Engineer: The target is a lysozyme from Bacteroidota, possibly one domain of it, and the binder is an 86-residue minibinder.

Target: MKINNLNAMEITQLDQAGLNLIKQFEGCILHPYLDQVGIPTIGFGQTYYPATGKKVTMQDPAITQQQADDMFLVMLKPYELAVYSTTRDDITQNNFNALVSLTYNIGTAGYKTSTVHRLVNEGISDERLQAAFLMWNKAGGKVNQGLVNRRKKEYQVYIS

Starting binder: MSEEEKEYRKAKKEFLEFVEELKEKYDVDLSEYFEEIERNFDYRHFFKKAKESINEEDLKKLKKLFKKLFKALFDYQEAKEEEAKQ

Where does it sit?

Analyst: Against the target's helix around Leu81 and Tyr84, between loops bearing Glu10 and Asp89 and a helix bearing Lys112. Every structure and outcome here is a model's prediction, with nothing measured in a lab.

Engineer: Each mutant alters the binder and is compared with the reference, the best design so far. Asn40 grazes target Lys77. Does Asn40 to Asp bind more strongly?

Analyst: No, it's predicted to be weaker. Asp also only grazes Lys77, so the contacts don't explain the decline.

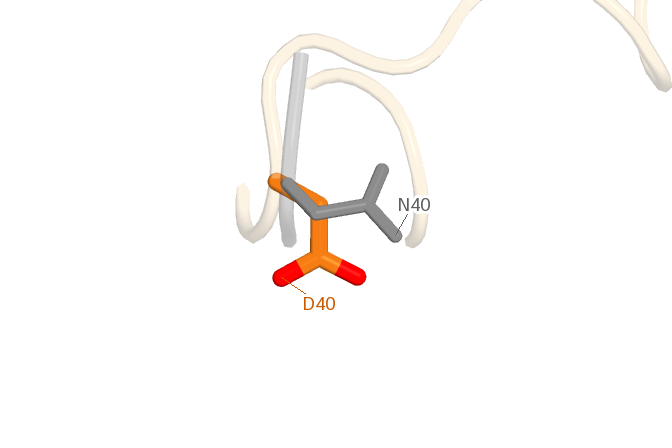
Asn40 to Asp, with the old side chain gray and the new orange; target residues, blue in close-ups, are too distant to appear. The close-ups each come from a single predicted structure, whose polar contacts are dashed; some don't hold up in repeat predictions, and the text doesn't count them.

Engineer: Phe41, in a loop, rests on target Lys77, Pro78 and Leu81. Should I worry about Phe41 to Leu?

Analyst: Yes, predicted binding worsens greatly, and the mutant can't be placed reliably. This patch may need a broad, flat ring.

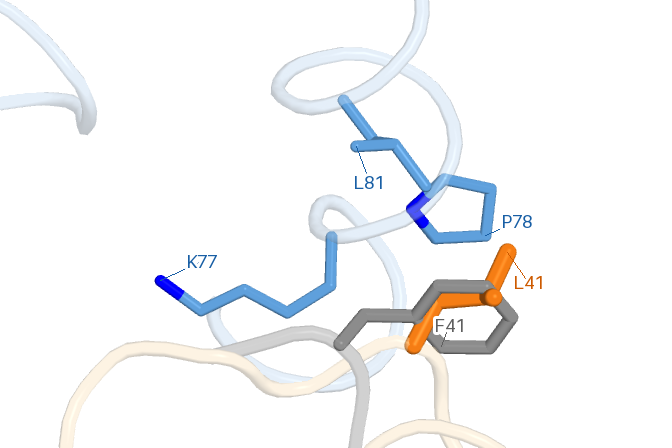
Phe41 to Leu, with target Lys77, Pro78 and Leu81.

Engineer: In helix 4, Lys71 skims target Ser85, Thr86 and Lys112, while Glu78 touches Ala109 and forms a salt bridge with Lys112. Is Lys71 to Ala with Glu78 to Asp better, worse or equivalent?

Analyst: Better, as modelled, and it becomes the reference. Ala71's backbone hydrogen-bonds to target Lys112, while Asp78 keeps Ala109 but loses the bridge. Removing a positive charge near Lys112 may help, though neither replacement is isolated.

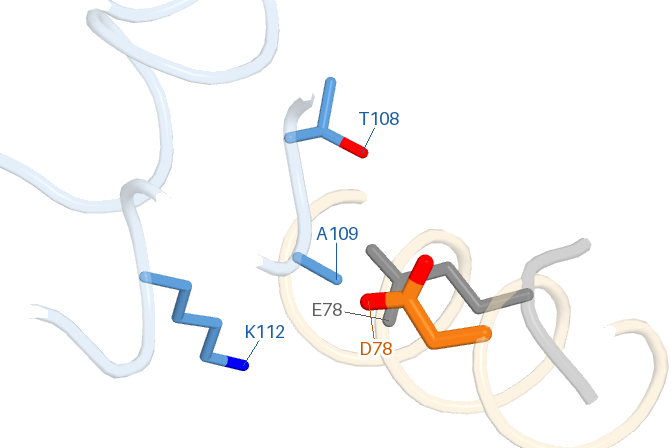
Glu78 to Asp, with target Thr108, Ala109 and Lys112.

Engineer: Phe47, in helix 3, leans on target Tyr84. Would Phe47 to Lys be worth keeping?

Analyst: No, computed binding declines. Lys trades Tyr84 for target Thr12 and a salt bridge with Glu10, and binder Arg44 loses its hydrogen bond to target Gln13. Nonpolar packing probably matters more here than an ion pair.

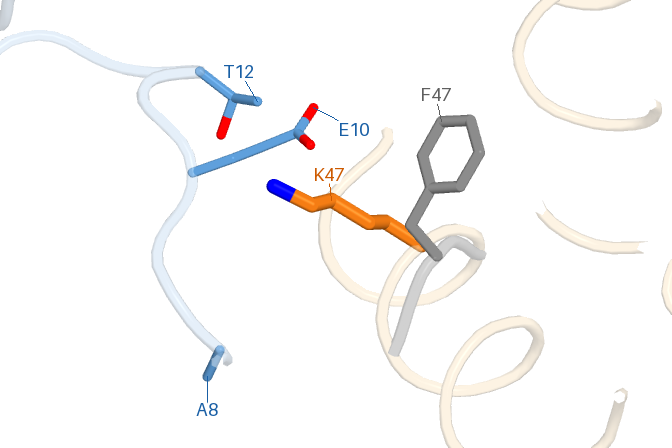
Phe47 to Lys, with target Ala8, Glu10 and Thr12, the old binder overlaid on the new pose.

Engineer: Ile37 brushes target Leu81, and Phe66 covers Leu81 and Tyr84. Tyr43 touches both, plus Glu80 and Thr12, whose backbone it hydrogen-bonds. Do Ile37 to Phe, Tyr43 to Met and Phe66 to Tyr make a poorer binder?

Analyst: Yes, far poorer in the prediction, with no dependable placement. All three border target Leu81 and may disrupt the packing there, but none can be singled out.

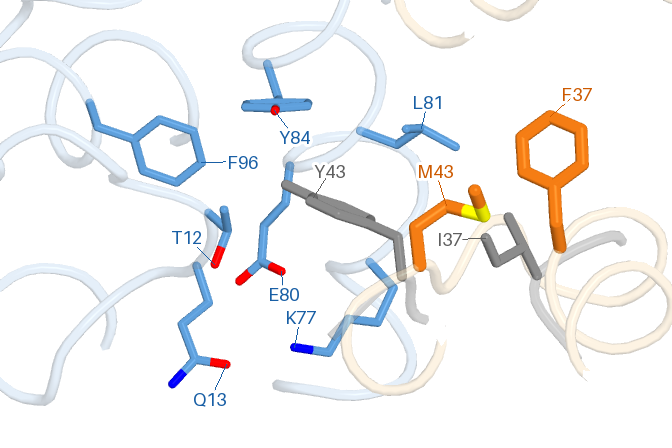
Tyr43 to Met and Ile37 to Phe, overlaid on the earlier pose, with target residues including Thr12, Leu81 and Tyr84.

Engineer: Is Tyr43 to Asp, on its own at that same spot, a stronger binder?

Analyst: No, it's expected to be weaker. Asp touches only target Thr12, and Ala71's hydrogen bond disappears. A short acid likely fits badly beside the target's greasy Leu81 and acidic Glu80.

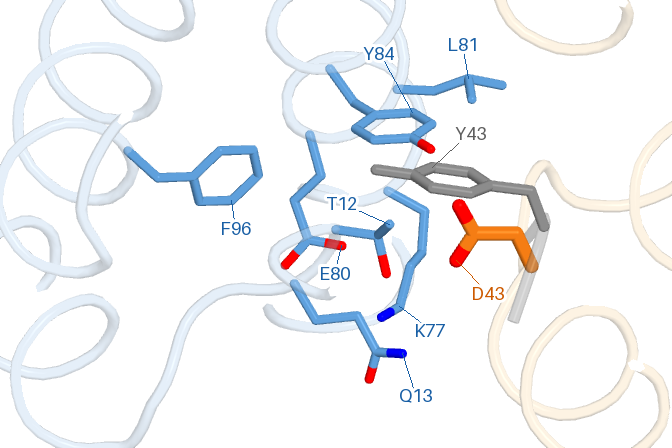
Tyr43 to Asp, with target residues including Thr12, Glu80, Leu81 and Tyr84.

Engineer: Lys67 lies on target Tyr84 and Ser85, hydrogen-bonds to the backbone of Tyr84 and Thr87, and pairs with Asp89. Asn40 grazes target Lys77, and Asp78 touches Ala109. Could Asn40 to His, Lys67 to Met and Asp78 to Glu wreck binding?

Analyst: Yes, predicted binding falls sharply, and no trustworthy pose emerges. Met can't supply the lysine's charge or hydrogen bonds, which makes it a plausible but unproven cause.

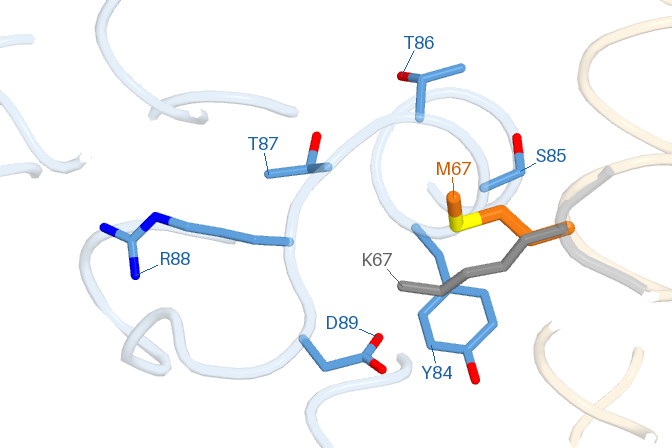
Lys67 to Met, overlaid on the earlier pose, with target residues including Tyr84, Thr87 and Asp89.

Engineer: Arg44 touches and hydrogen-bonds to target Gln13, near the like-charged Lys77. How does Arg44 to Lys rate?

Analyst: Equivalent in the model, so the reference stays. Lys scarcely reaches Gln13, and Ala71's hydrogen bond goes, suggesting neither bond is essential.

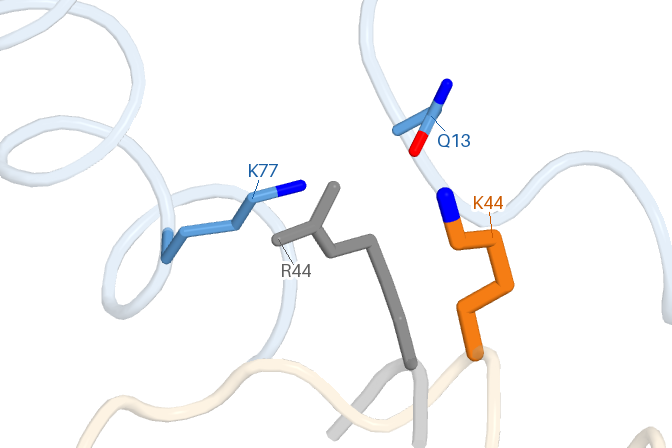
Arg44 to Lys, with target Gln13 and Lys77.

Engineer: Lys51, in helix 3, forms a salt bridge with target Glu10. Is Lys51 to Asn worth adopting?

Analyst: Not especially; predicted binding barely changes. Asn loses the bridge and just brushes target Asn5. Exposed ion pairs often add little, which may apply here.

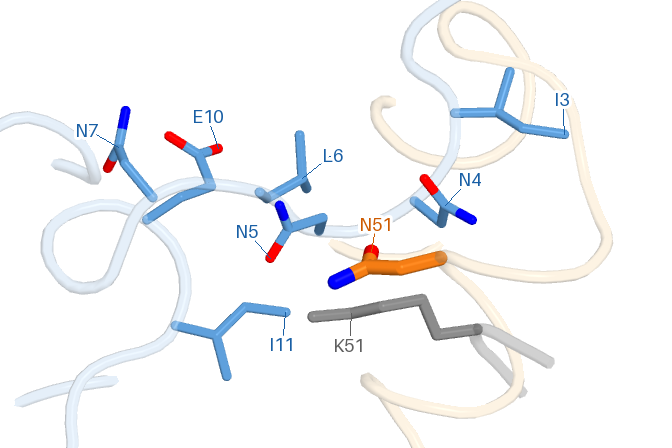
Lys51 to Asn, with target residues including Asn5 and Glu10.

Engineer: Phe74, in helix 4, spans target Leu81, Ala82 and Thr108. Is Phe74 to Leu a poorer binder?

Analyst: Yes, it's computed to be poorer. Leu keeps only Ala82, and seems too small to cover the patch.

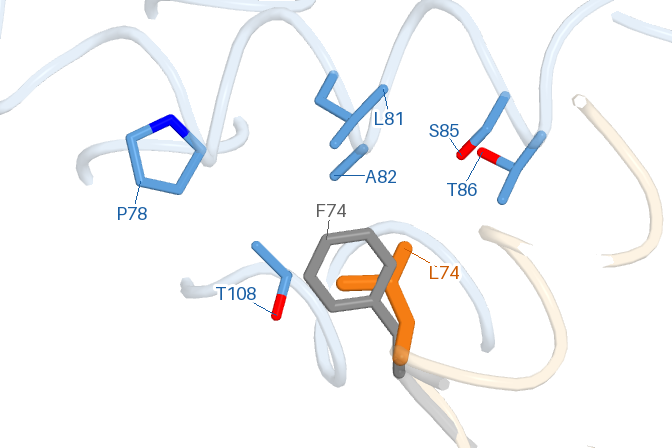
Phe74 to Leu, with target residues including Leu81, Ala82 and Thr108.

Engineer: Back to Phe41, on target Lys77, Pro78 and Leu81. Is Phe41 to Met stronger?

Analyst: No, weaker by prediction. Met keeps those neighbors and Arg44 now touches target Lys77, but Ala71's hydrogen bond is lost. Given the Leu result, the ring's shape probably matters beyond mere greasiness.

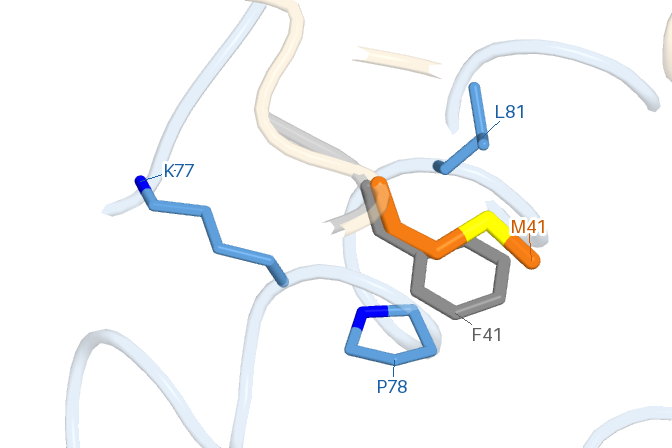
Phe41 to Met, with target Lys77, Pro78 and Leu81.

Engineer: Arg44 still holds target Gln13. Should Arg44 to Pro concern me?

Analyst: No, it seems to leave modelled binding alone, and the reference stays. Pro touches Gln13 without a hydrogen bond, and Tyr43 gains one to target Leu81's backbone. Helices often tolerate proline near their start, which may explain it.

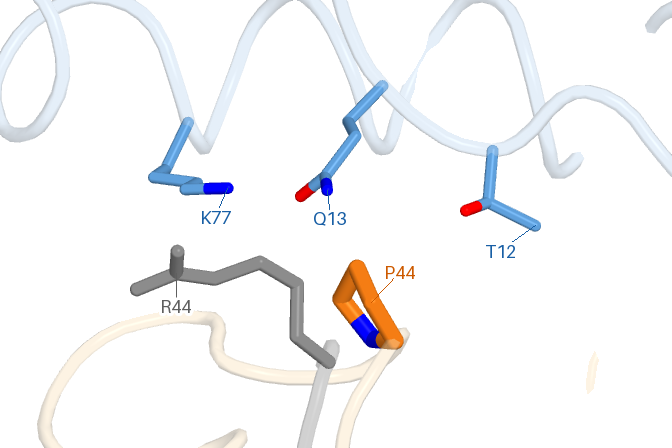
Arg44 to Pro, with target Thr12, Gln13 and Lys77.

Engineer: Phe47 still rests on target Tyr84. Evaluate Phe47 to Leu.

Analyst: A better predicted binder, and the new reference. Leu keeps Tyr84 and adds target Thr12. A compact nonpolar side chain seems to fit here better than a ring or a charge.

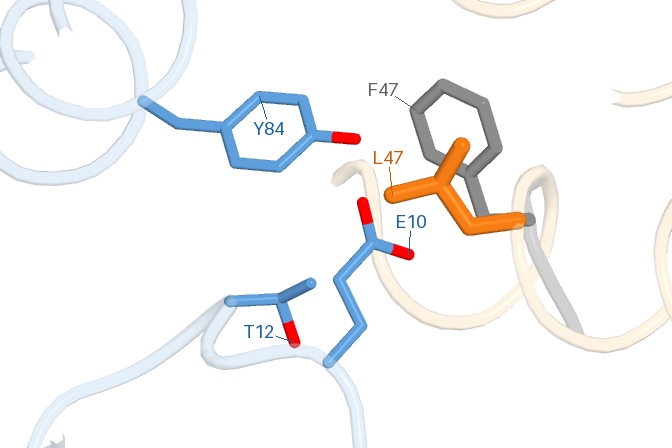
Phe47 to Leu, with target Glu10, Thr12 and Tyr84.

Engineer: Phe70, in helix 4, sits against target Leu81. Would you keep Phe70 to Trp?

Analyst: No, expected binding declines. Trp still meets Leu81, but binder Phe74 loses target Thr108, so the extra bulk may disturb neighboring packing.

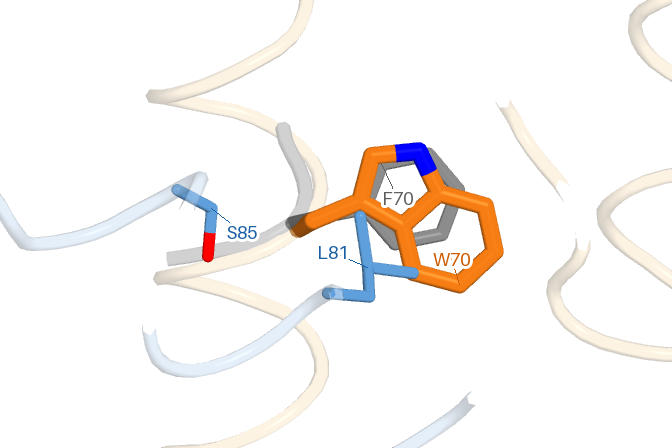
Phe70 to Trp, with target Leu81 and Ser85.

Engineer: Ala71 now only skims target Ser85, Thr86 and Lys112, with Asn40 near Lys77 and Phe70 on Leu81. Is combining Asn40 to Asp, Phe70 to Trp and Ala71 to Arg poorer?

Analyst: Yes, much poorer as predicted. Asp40 and Trp70 keep the old neighbors. Arg touches target Ser85 and Thr86 and hydrogen-bonds to Ser85's backbone, while Asp78 pairs with Lys112. However, binder Asp42, Tyr43 and Phe74 lose target Lys77, Glu80 and Thr108, respectively. The other two replacements each hurt alone, so Arg's share is unclear.

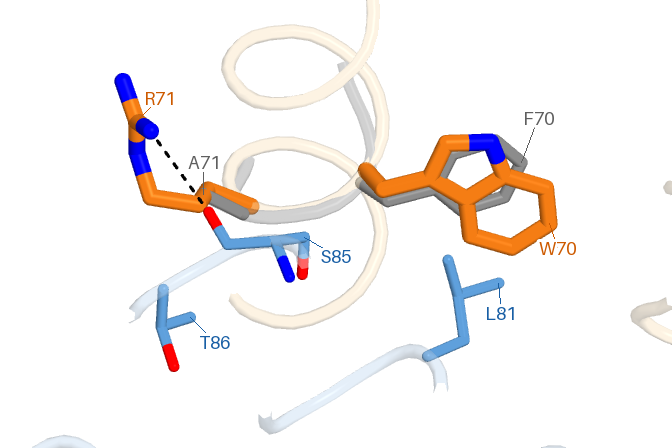
Ala71 to Arg and Phe70 to Trp, with target Leu81, Ser85 and Thr86.

Engineer: Tyr43 now hydrogen-bonds to the backbone of target Thr12 and Glu80, touching both along with Leu81 and Tyr84. Is Tyr43 to Phe stronger?

Analyst: Yes, it's modelled as stronger and becomes the reference. Phe keeps the packing, and Asp78 gains hydrogen bonds to target Thr108 and Ala109's backbone. The hydroxyl's bonds may not have repaid the cost of burying it.

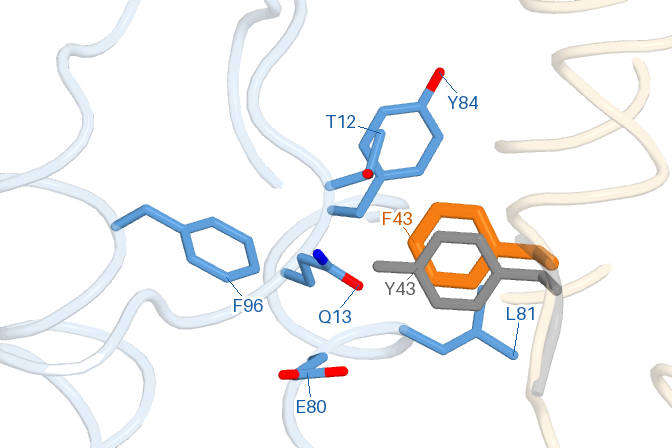
Tyr43 to Phe, with target residues including Thr12, Glu80, Leu81 and Tyr84.

Engineer: Phe43 has that packing, Arg44 holds target Gln13, and Lys63, in helix 4, pairs with target Glu10 and Asp89. Should I fear Phe43 to Gln, Arg44 to Gln and Lys63 to Arg together?

Analyst: No, they should enhance predicted binding, and this becomes the reference. Gln43 touches only target Tyr84, which Leu47 gives up while resting on Thr12. Gln44 hydrogen-bonds to target Thr12 and Gln13, with no charge to repel Lys77. Arg63 keeps both salt bridges and packs against target Ile3 and Glu10. Those gains may outweigh losing the ring, but the credit can't be divided.

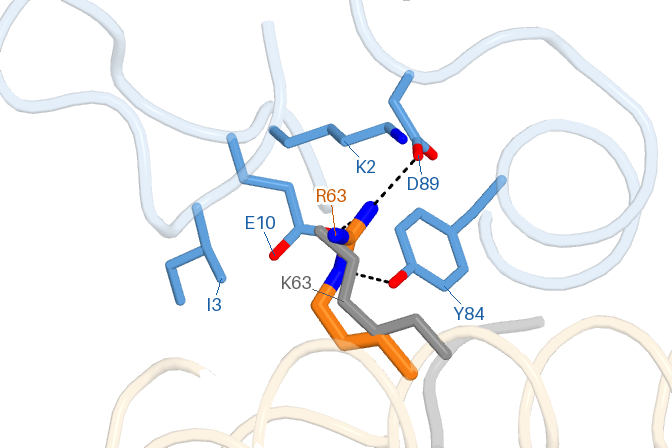
Lys63 to Arg, with target residues including Ile3, Glu10 and Asp89.

Engineer: Which design is best overall?

Analyst: That one, with a confidently modelled interface and far better predicted binding than the start. It carries Gln43, Gln44, Leu47, Arg63, Ala71 and Asp78.

Final binder: MSEEEKEYRKAKKEFLEFVEELKEKYDVDLSEYFEEIERNFDQQHFLKKAKESINEEDLKKLRKLFKKLFAALFDYQDAKEEEAKQ

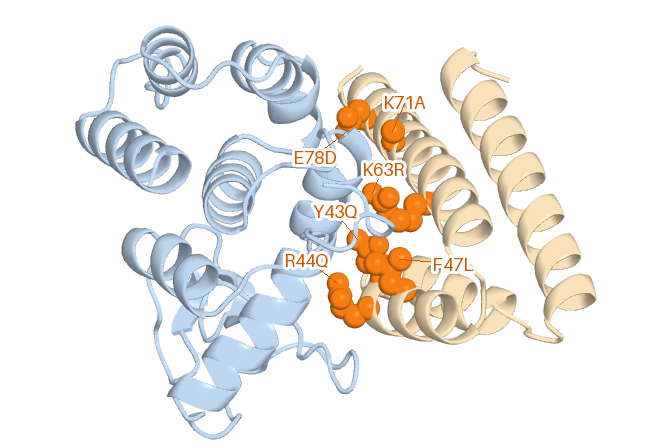
The final complex, target pale blue and binder pale orange, with side chains that differ from the start as orange spheres.

Engineer: What does this target want from a binder?

Analyst: The predictions favor phenylalanines around target Leu81, at binder positions 41, 70 and 74. Phe66 joins them, though it is never varied alone. They favor Leu at 47, and either Phe at 43 or Gln there together with Gln44 and Arg63.

Around that core, the best design matches charges: binder Arg63 and Lys67 face target Glu10 and Asp89, and binder Asp42 and Asp75 face target Lys77 and Lys112, though none of these pairings is tested alone. Ala71 and Asp78 are favored as a pair, and binder positions 44 and 51 look tolerant.

The predictions argue against nonaromatic replacements at binder 41 or 74, Trp at 70, Asp at 40 or 43, and giving up nonpolar packing at 47 for a salt bridge.